Client: The site on small ribosomal subunit protein bS16, from bacteria, mixes charged side chains with tyrosines, prolines and leucines. How does a binder cover the greasy parts without stranding polar groups away from water?

The target is: MSVKIRLRRMGKKKQPHYRLAVVDSRVKRDGRFIEFVGRYVPTTDPHTVEFKEDRLFYWLGEGAICSDTVSSLLRQNGLLQKWHELKAGKAKAEDKKTAAAKPAAGESAETAQDS

The starting 74-residue minibinder is: SWEETYEKLGPEGQEKLRQIIIRSLRDKIEILTNLVRETEAKKYYDLPPKEREELIEIFKEFIRITKRKLRKLQ

Modelled complex:
């Protein structure tokens, strides 16, 4: 299966909101997608970037091809370097499940905890 | 905000924070520029032409604003 990871526009006209979408490159462009693996909101300051790292790395391992914009997002946030390190066969490959990354924008996780 | 944090720092901390913000602004410009190009090429969007033009202008305006902020920090 040929797979691409690209941005898909979501949200309303005035609030551009993107998700990183895994799509089958053989399917005609009709907006269908396999899975979301992150989100990007360019209008916040700093801009909002979130990744589902385990799902992202799974698809990269399946040979997914990233668009230029997705590639830039991954590089800027250190994910391509992390992917390279995981591929190098480090003994801790099994521990990669740790980074449900909430870079600078994932503030929702720290407040109101289950108490 | 980073501006409030900036005001509380001494000169060395202000310079370090300024460089961090400069890098963040440059990264944002790169992404927005890619988004403009991809939207112009109709790669991800099957929008009516008017709506596509409006989206492109929103991104271009944000690029202009971000570049202005960058110039003020350099």

Consultant: That has to be judged position by position. Every structure and binding effect here is a computed prediction, not a measurement.

Client: How do the binder mutations Asp27 to Thr and Tyr45 to Trp affect recognition? Asp27, in helix 2, rests on target Gln76 and hydrogen-bonds to it through its own backbone. Tyr45, in the loop, grazes target Arg9.

Consultant: Predicted recognition suffers, and no reliable bound arrangement emerges. Branched threonine may strain the helix, or tryptophan may crowd the loop, but the effects can't be separated.

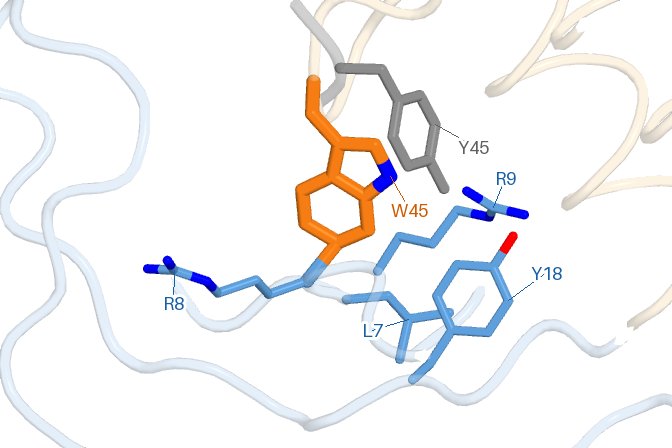
Binder Tyr45 to Trp, with the old side chain gray, the new one orange, and target Leu7, Arg8, Arg9 and Tyr18 blue. The close-ups each come from a single predicted structure, whose polar contacts are dashed; only those that persist from model to model count as bonds in the text.

Client: Should I prioritize Lys28 to Asn with Lys69 to Glu? Lys28, in helix 2, hydrogen-bonds to the target's Thr44 backbone and lies against its His47. Lys69, in helix 3, forms a salt bridge with target Asp45.

Consultant: No, predicted binding falls sharply, and the binder's placement becomes uncertain. Asparagine may be too short to reach, and glutamate may repel Asp45.

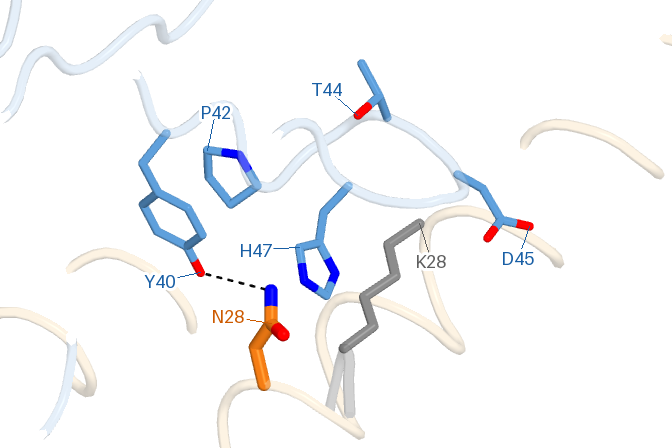
Binder Lys28 to Asn near target Thr44, Asp45 and His47.

Client: Is Glu30 to Asp with Lys43 to Gly an improvement or a regression? Glu30, in helix 2, hydrogen-bonds to target Ser72 and Gln76 and pairs with Arg75. The binder's loop residue Lys43 skims target Arg6 and Arg29.

Consultant: Neither; it is predicted to perform on par. Asp30 keeps only the Gln76 bond, and Gly43 makes no lasting contact, so the lost interactions seem dispensable.

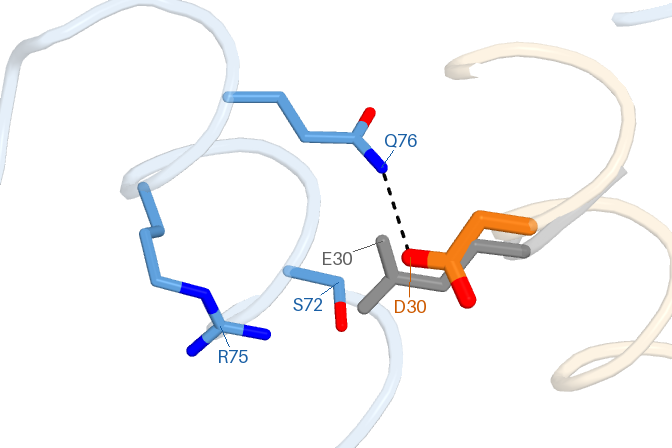
Binder Glu30 to Asp beside target Ser72, Arg75 and Gln76.

Client: Comment on whether Leu35 to Met with Tyr44 to Phe favours binding. Leu35, in helix 2, nestles against target Tyr18 and Thr69. Tyr44, in the loop, leans on target Arg6 and hydrogen-bonds to Ser67.

Consultant: The pair strongly disfavours predicted binding, leaving no trustworthy complex. Phenylalanine lacks the hydrogen-bonding hydroxyl, and flexible methionine may fit less snugly. Either could be responsible.

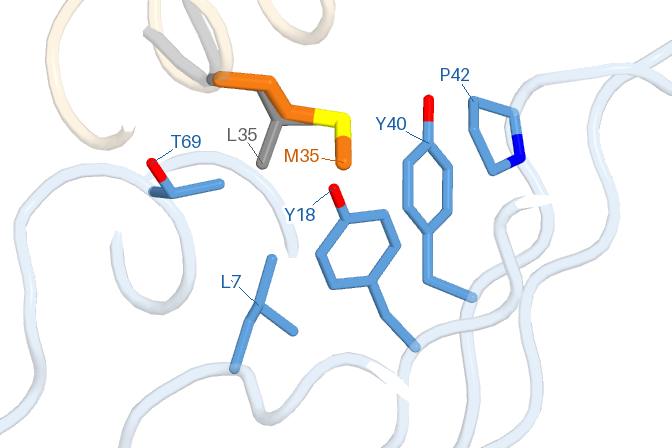
Binder Leu35 to Met, overlaid on the earlier pose, near target Leu7, Tyr18 and Thr69.

Client: If Leu35 to Arg alone were made at that same Tyr18 and Thr69 patch, would the binder be stronger or weaker?

Consultant: Much weaker, by prediction, with no dependable docking. Burying a long, charged side chain on this largely nonpolar patch is probably costly.

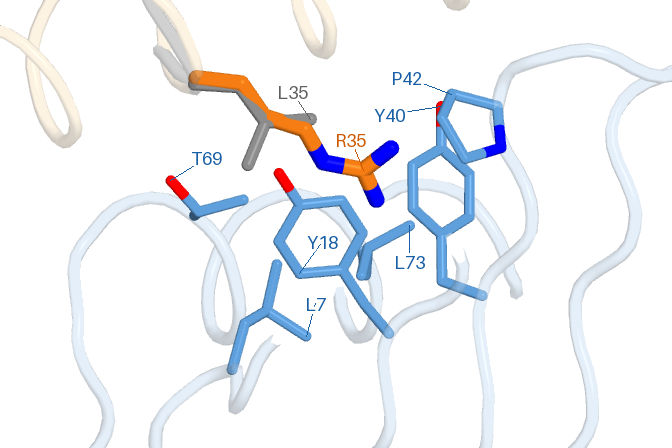
Binder Leu35 to Arg, overlaid on the earlier pose, among target Tyr18, Tyr40, Thr69 and Leu73.

Client: Could you help me understand Lys43 to Glu, which reverses the loop charge that skims target Arg6 and Arg29?

Consultant: Predicted recognition looks essentially the same. Glu43 just brushes Arg6. Since glycine is also tolerated, the position seems peripheral.

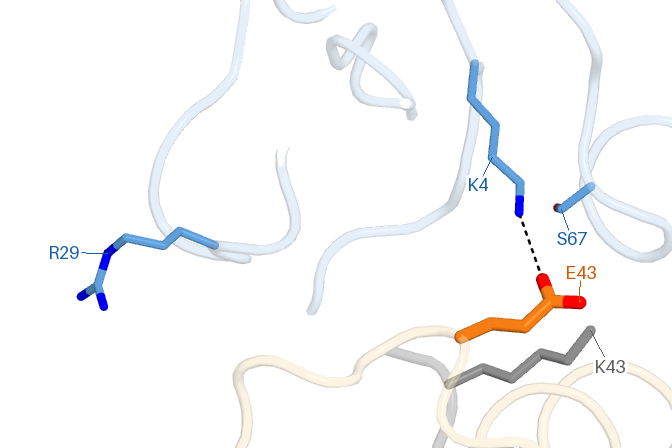
Binder Lys43 to Glu near target Lys4, Arg29 and Ser67.

Client: Should I prioritize Tyr45 to Glu, where the loop's ring only grazes target Arg9?

Consultant: No, predicted binding falls steeply, and no clear binding mode remains. That slight contact doesn't explain the loss. Perhaps the ring supports the loop's shape.

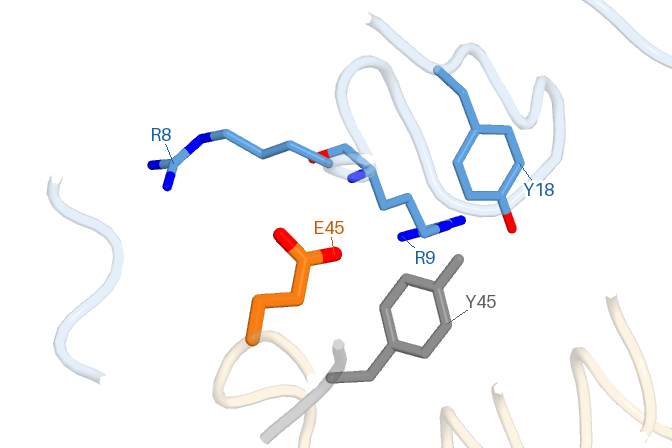
Binder Tyr45 to Glu, overlaid on the earlier pose, near target Arg8, Arg9 and Tyr18.

Client: Is Glu38 to Asn an improvement or a regression? Glu38, in helix 2, hydrogen-bonds to the backbone and side chain of target Thr69.

Consultant: A large predicted regression, without a reliable complex to inspect. Shorter, neutral asparagine probably can't reproduce the carboxylate's hold on Thr69.

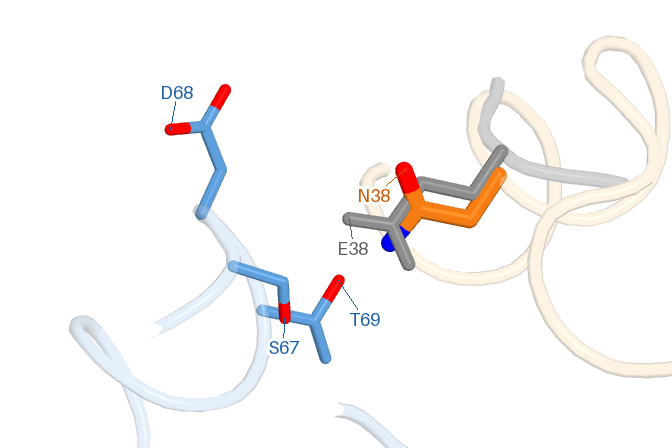
Binder Glu38 to Asn, overlaid on the earlier pose, beside target Ser67, Asp68 and Thr69.

Client: Does Phe59 to Gln favour or disfavour binding? This helix 3 ring sits against target Pro16, Tyr18 and Pro42.

Consultant: It heavily disfavours modelled binding, and the binder finds no convincing placement. Polar glutamine likely substitutes poorly for a ring among prolines and tyrosine.

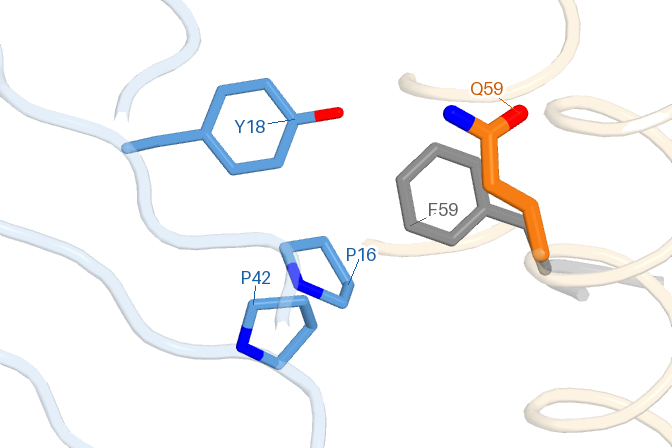
Binder Phe59 to Gln, overlaid on the earlier pose, facing target Pro16, Tyr18 and Pro42.

Client: Would Leu25 to Tyr with Ile58 to Glu give a stronger or weaker binder? Leu25, in helix 2, has no persistent target contact, and Ile58, in helix 3, brushes target Lys13.

Consultant: Much stronger, by prediction, so this mutant replaces the start as the best design so far. Tyr25 lies against target Asp45 and hydrogen-bonds to it, while Glu58 forms a salt bridge with target Arg9. Binder Ile21 now meets target Pro46, and binder Lys28 touches target Pro42 and bonds to its backbone, though binder Phe59 leaves target Pro16. Giving charged target residues polar partners plausibly helps, but this mutant can't apportion the credit.

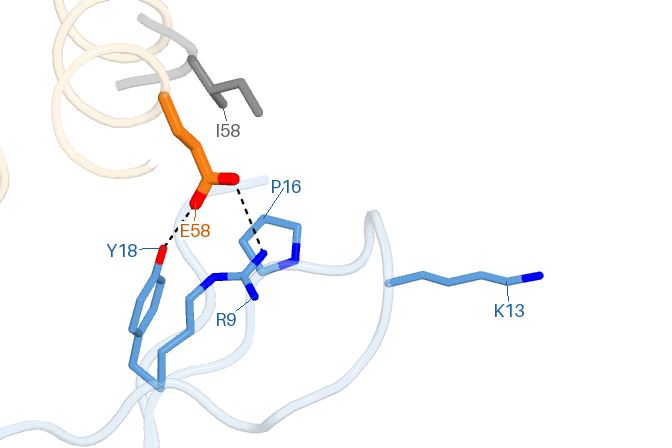
Binder Ile58 to Glu near target Arg9, Lys13, Pro16 and Tyr18.

Client: With both carried forward, how does Leu32 to His affect recognition? Leu32, in helix 2, scarcely reaches target Pro42.

Consultant: Predicted recognition improves, and His32 joins the best design so far. Its ring settles on Pro42, probably suiting proline's face better than leucine does. Binder Ile20, Ile21 and Ser24 gain contacts with target Pro46, Asp45 and His47, respectively. Meanwhile binder Lys28, Leu35 and Phe59 lose packing against target Pro42, Leu7 and Tyr18, suggesting a small shift in seating.

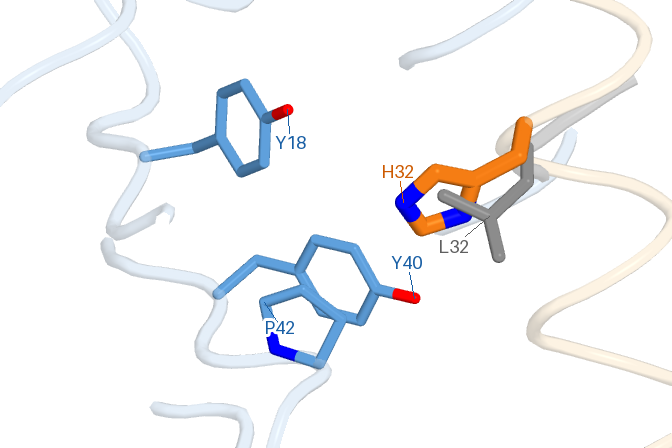
Binder Leu32 to His beside target Tyr18, Tyr40 and Pro42.

Client: Should I prioritize Tyr25 to Asn with His32 to Phe, changing those partners of target Asp45 and Pro42?

Consultant: No particular reason to; predicted binding is about unchanged. Phe32 still covers Pro42, consistent with a flat ring being what matters, while Asn25 hardly reaches Asp45. Binder Lys69 picks up a salt bridge to Asp45, and binder Ser24 loses a hydrogen bond to target His47.

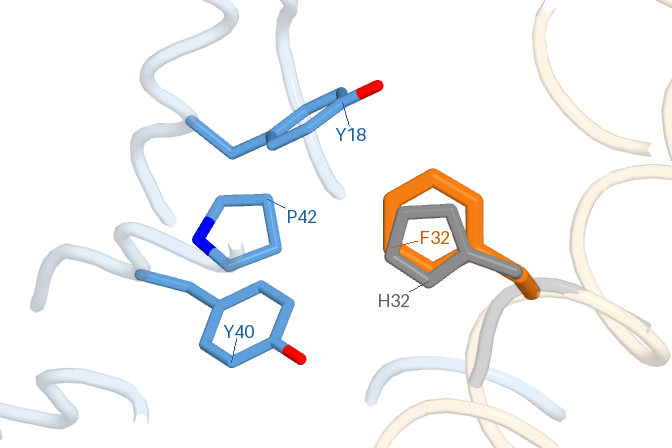
Binder His32 to Phe beside target Tyr18, Tyr40 and Pro42.

Client: Is Ile20 to Met, where helix 2 meets target Pro46, an improvement or a regression over the best design so far?

Consultant: Neither; the prediction puts them level. Methionine also rests on Pro46, which apparently accepts either nonpolar shape.

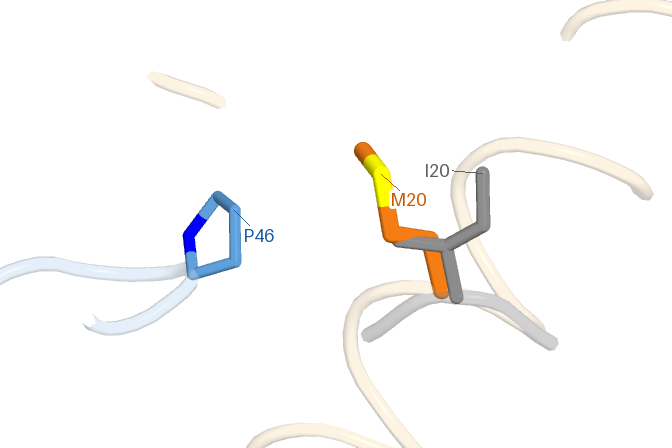
Binder Ile20 to Met next to target Pro46.

Client: Comment on Tyr45 to Phe with Asp46 to Asn. In the loop, Tyr45 now grazes target Leu7 and Arg9, and Asp46 sits near the like charge of target Asp30.

Consultant: The pair neither favours nor disfavours predicted binding. Phe45 keeps those light contacts and also brushes target Tyr18 and Asp30, and Asn46 hydrogen-bonds to Asp30 through its own backbone. Binder Tyr44 bonds to the target's Leu7 backbone, and binder Lys69 pairs with target Asp45. Position 45 seems to need its ring more than its hydroxyl.

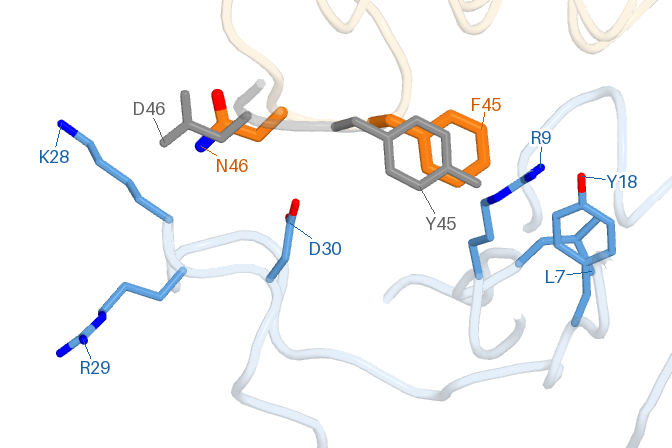
Binder Tyr45 to Phe and Asp46 to Asn near target Leu7, Arg9, Tyr18 and Asp30.

Client: Would Tyr25 to Leu with Lys50 to Glu be stronger or weaker? Tyr25 bonds to target Asp45, while Lys50, in helix 3, has no regular target partner.

Consultant: Neither; expected binding is comparable. Leu25 only skims Asp45, Glu50 stays unengaged, and binder Lys69 again pairs with Asp45. This hints that Glu58 supplies most of the gain it shares with Tyr25, although Lys69 may be compensating.

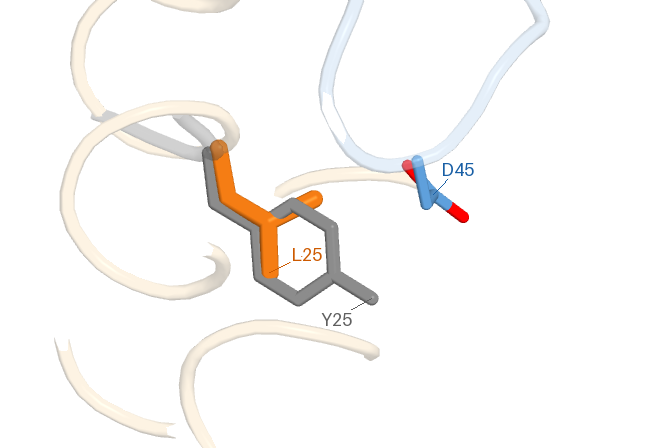
Binder Tyr25 to Leu beside target Asp45.

Client: What do Leu55 to Met and Phe62 to Met do to recognition? These helix 3 residues now lie against target Arg9 and Pro42, respectively.

Consultant: Computed recognition looks much the same. Met55 loses steady contact, while Met62 stays on Pro42. Binder His32 gains packing and a hydrogen bond with target Tyr40, and binder Lys28 trades its bond to the target's Thr44 backbone for packing against Pro42. The changes may offset each other.

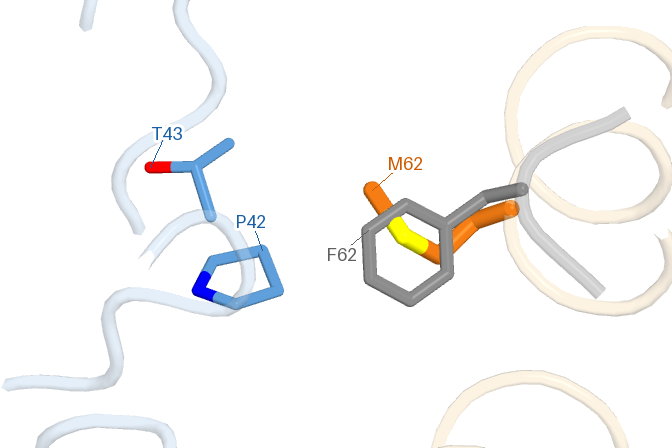
Binder Phe62 to Met near target Pro42 and Thr43.

Client: Should I prioritize Phe62 to Met alone, replacing just that ring on target Pro42?

Consultant: There's no particular reason; predicted binding holds about level. Met62 keeps the contact, binder Lys28 makes the same trade, and binder His32 and the Ser24 backbone hydrogen-bond to target Tyr40 and His47, respectively. Nonpolar bulk seems sufficient here.

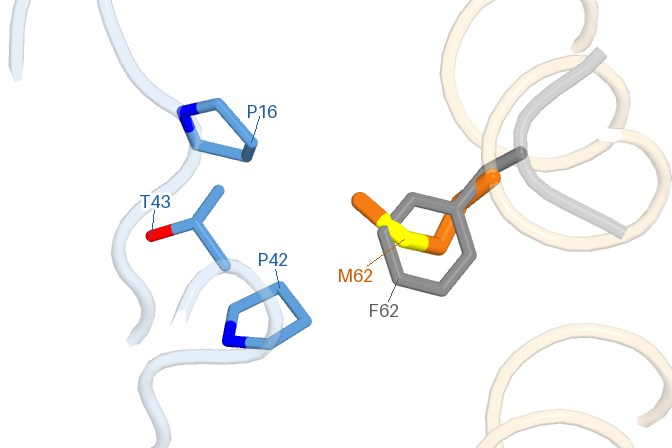
Binder Phe62 to Met near target Pro16, Pro42 and Thr43.

Client: Which design comes out best overall?

Consultant: The one carrying Leu25 to Tyr, Leu32 to His and Ile58 to Glu. It is predicted to bind far better than the start, with a confidently modelled interface.

Its sequence is: SWEETYEKLGPEGQEKLRQIIIRSYRDKIEIHTNLVRETEAKKYYDLPPKEREELIEEFKEFIRITKRKLRKLQ

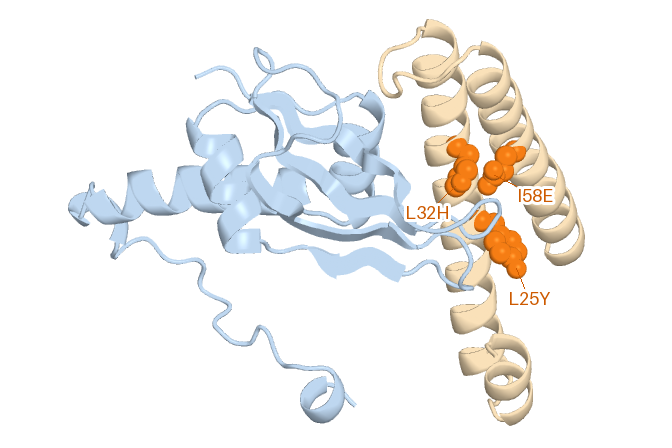
The final complex, with the target pale blue, the binder pale orange, and side chains that differ from the start as orange spheres.

Client: So what does this target want from a binder?

Consultant: The predictions favour a nonpolar centre flanked by polar groups with enough reach. On binder helix 2, that means leucine at 35 against target Thr69, glutamate at 38 bonding to that same threonine, and a flat ring at 32 over target Pro42. Binder Ile31 sits among target Tyr40, Leu73 and their neighbours, though no mutant tests it. Helix 3 favours glutamate at 58 facing target Arg9, and phenylalanine at 59, although that ring's target contacts fade in later designs. The binder's loop favours tyrosine or phenylalanine at 45. Keeping binder Asp27, Lys28 and Tyr44 is prudent, on evidence from paired mutations only.

Binder positions 20, 25, 30, 43, 46, 50, 55 and 62 tolerate the substitutions tried. The predictions argue against putting charge at 35, swapping Glu38 for a shorter neutral residue, or replacing the rings at 45 and 59 with flexible polar side chains.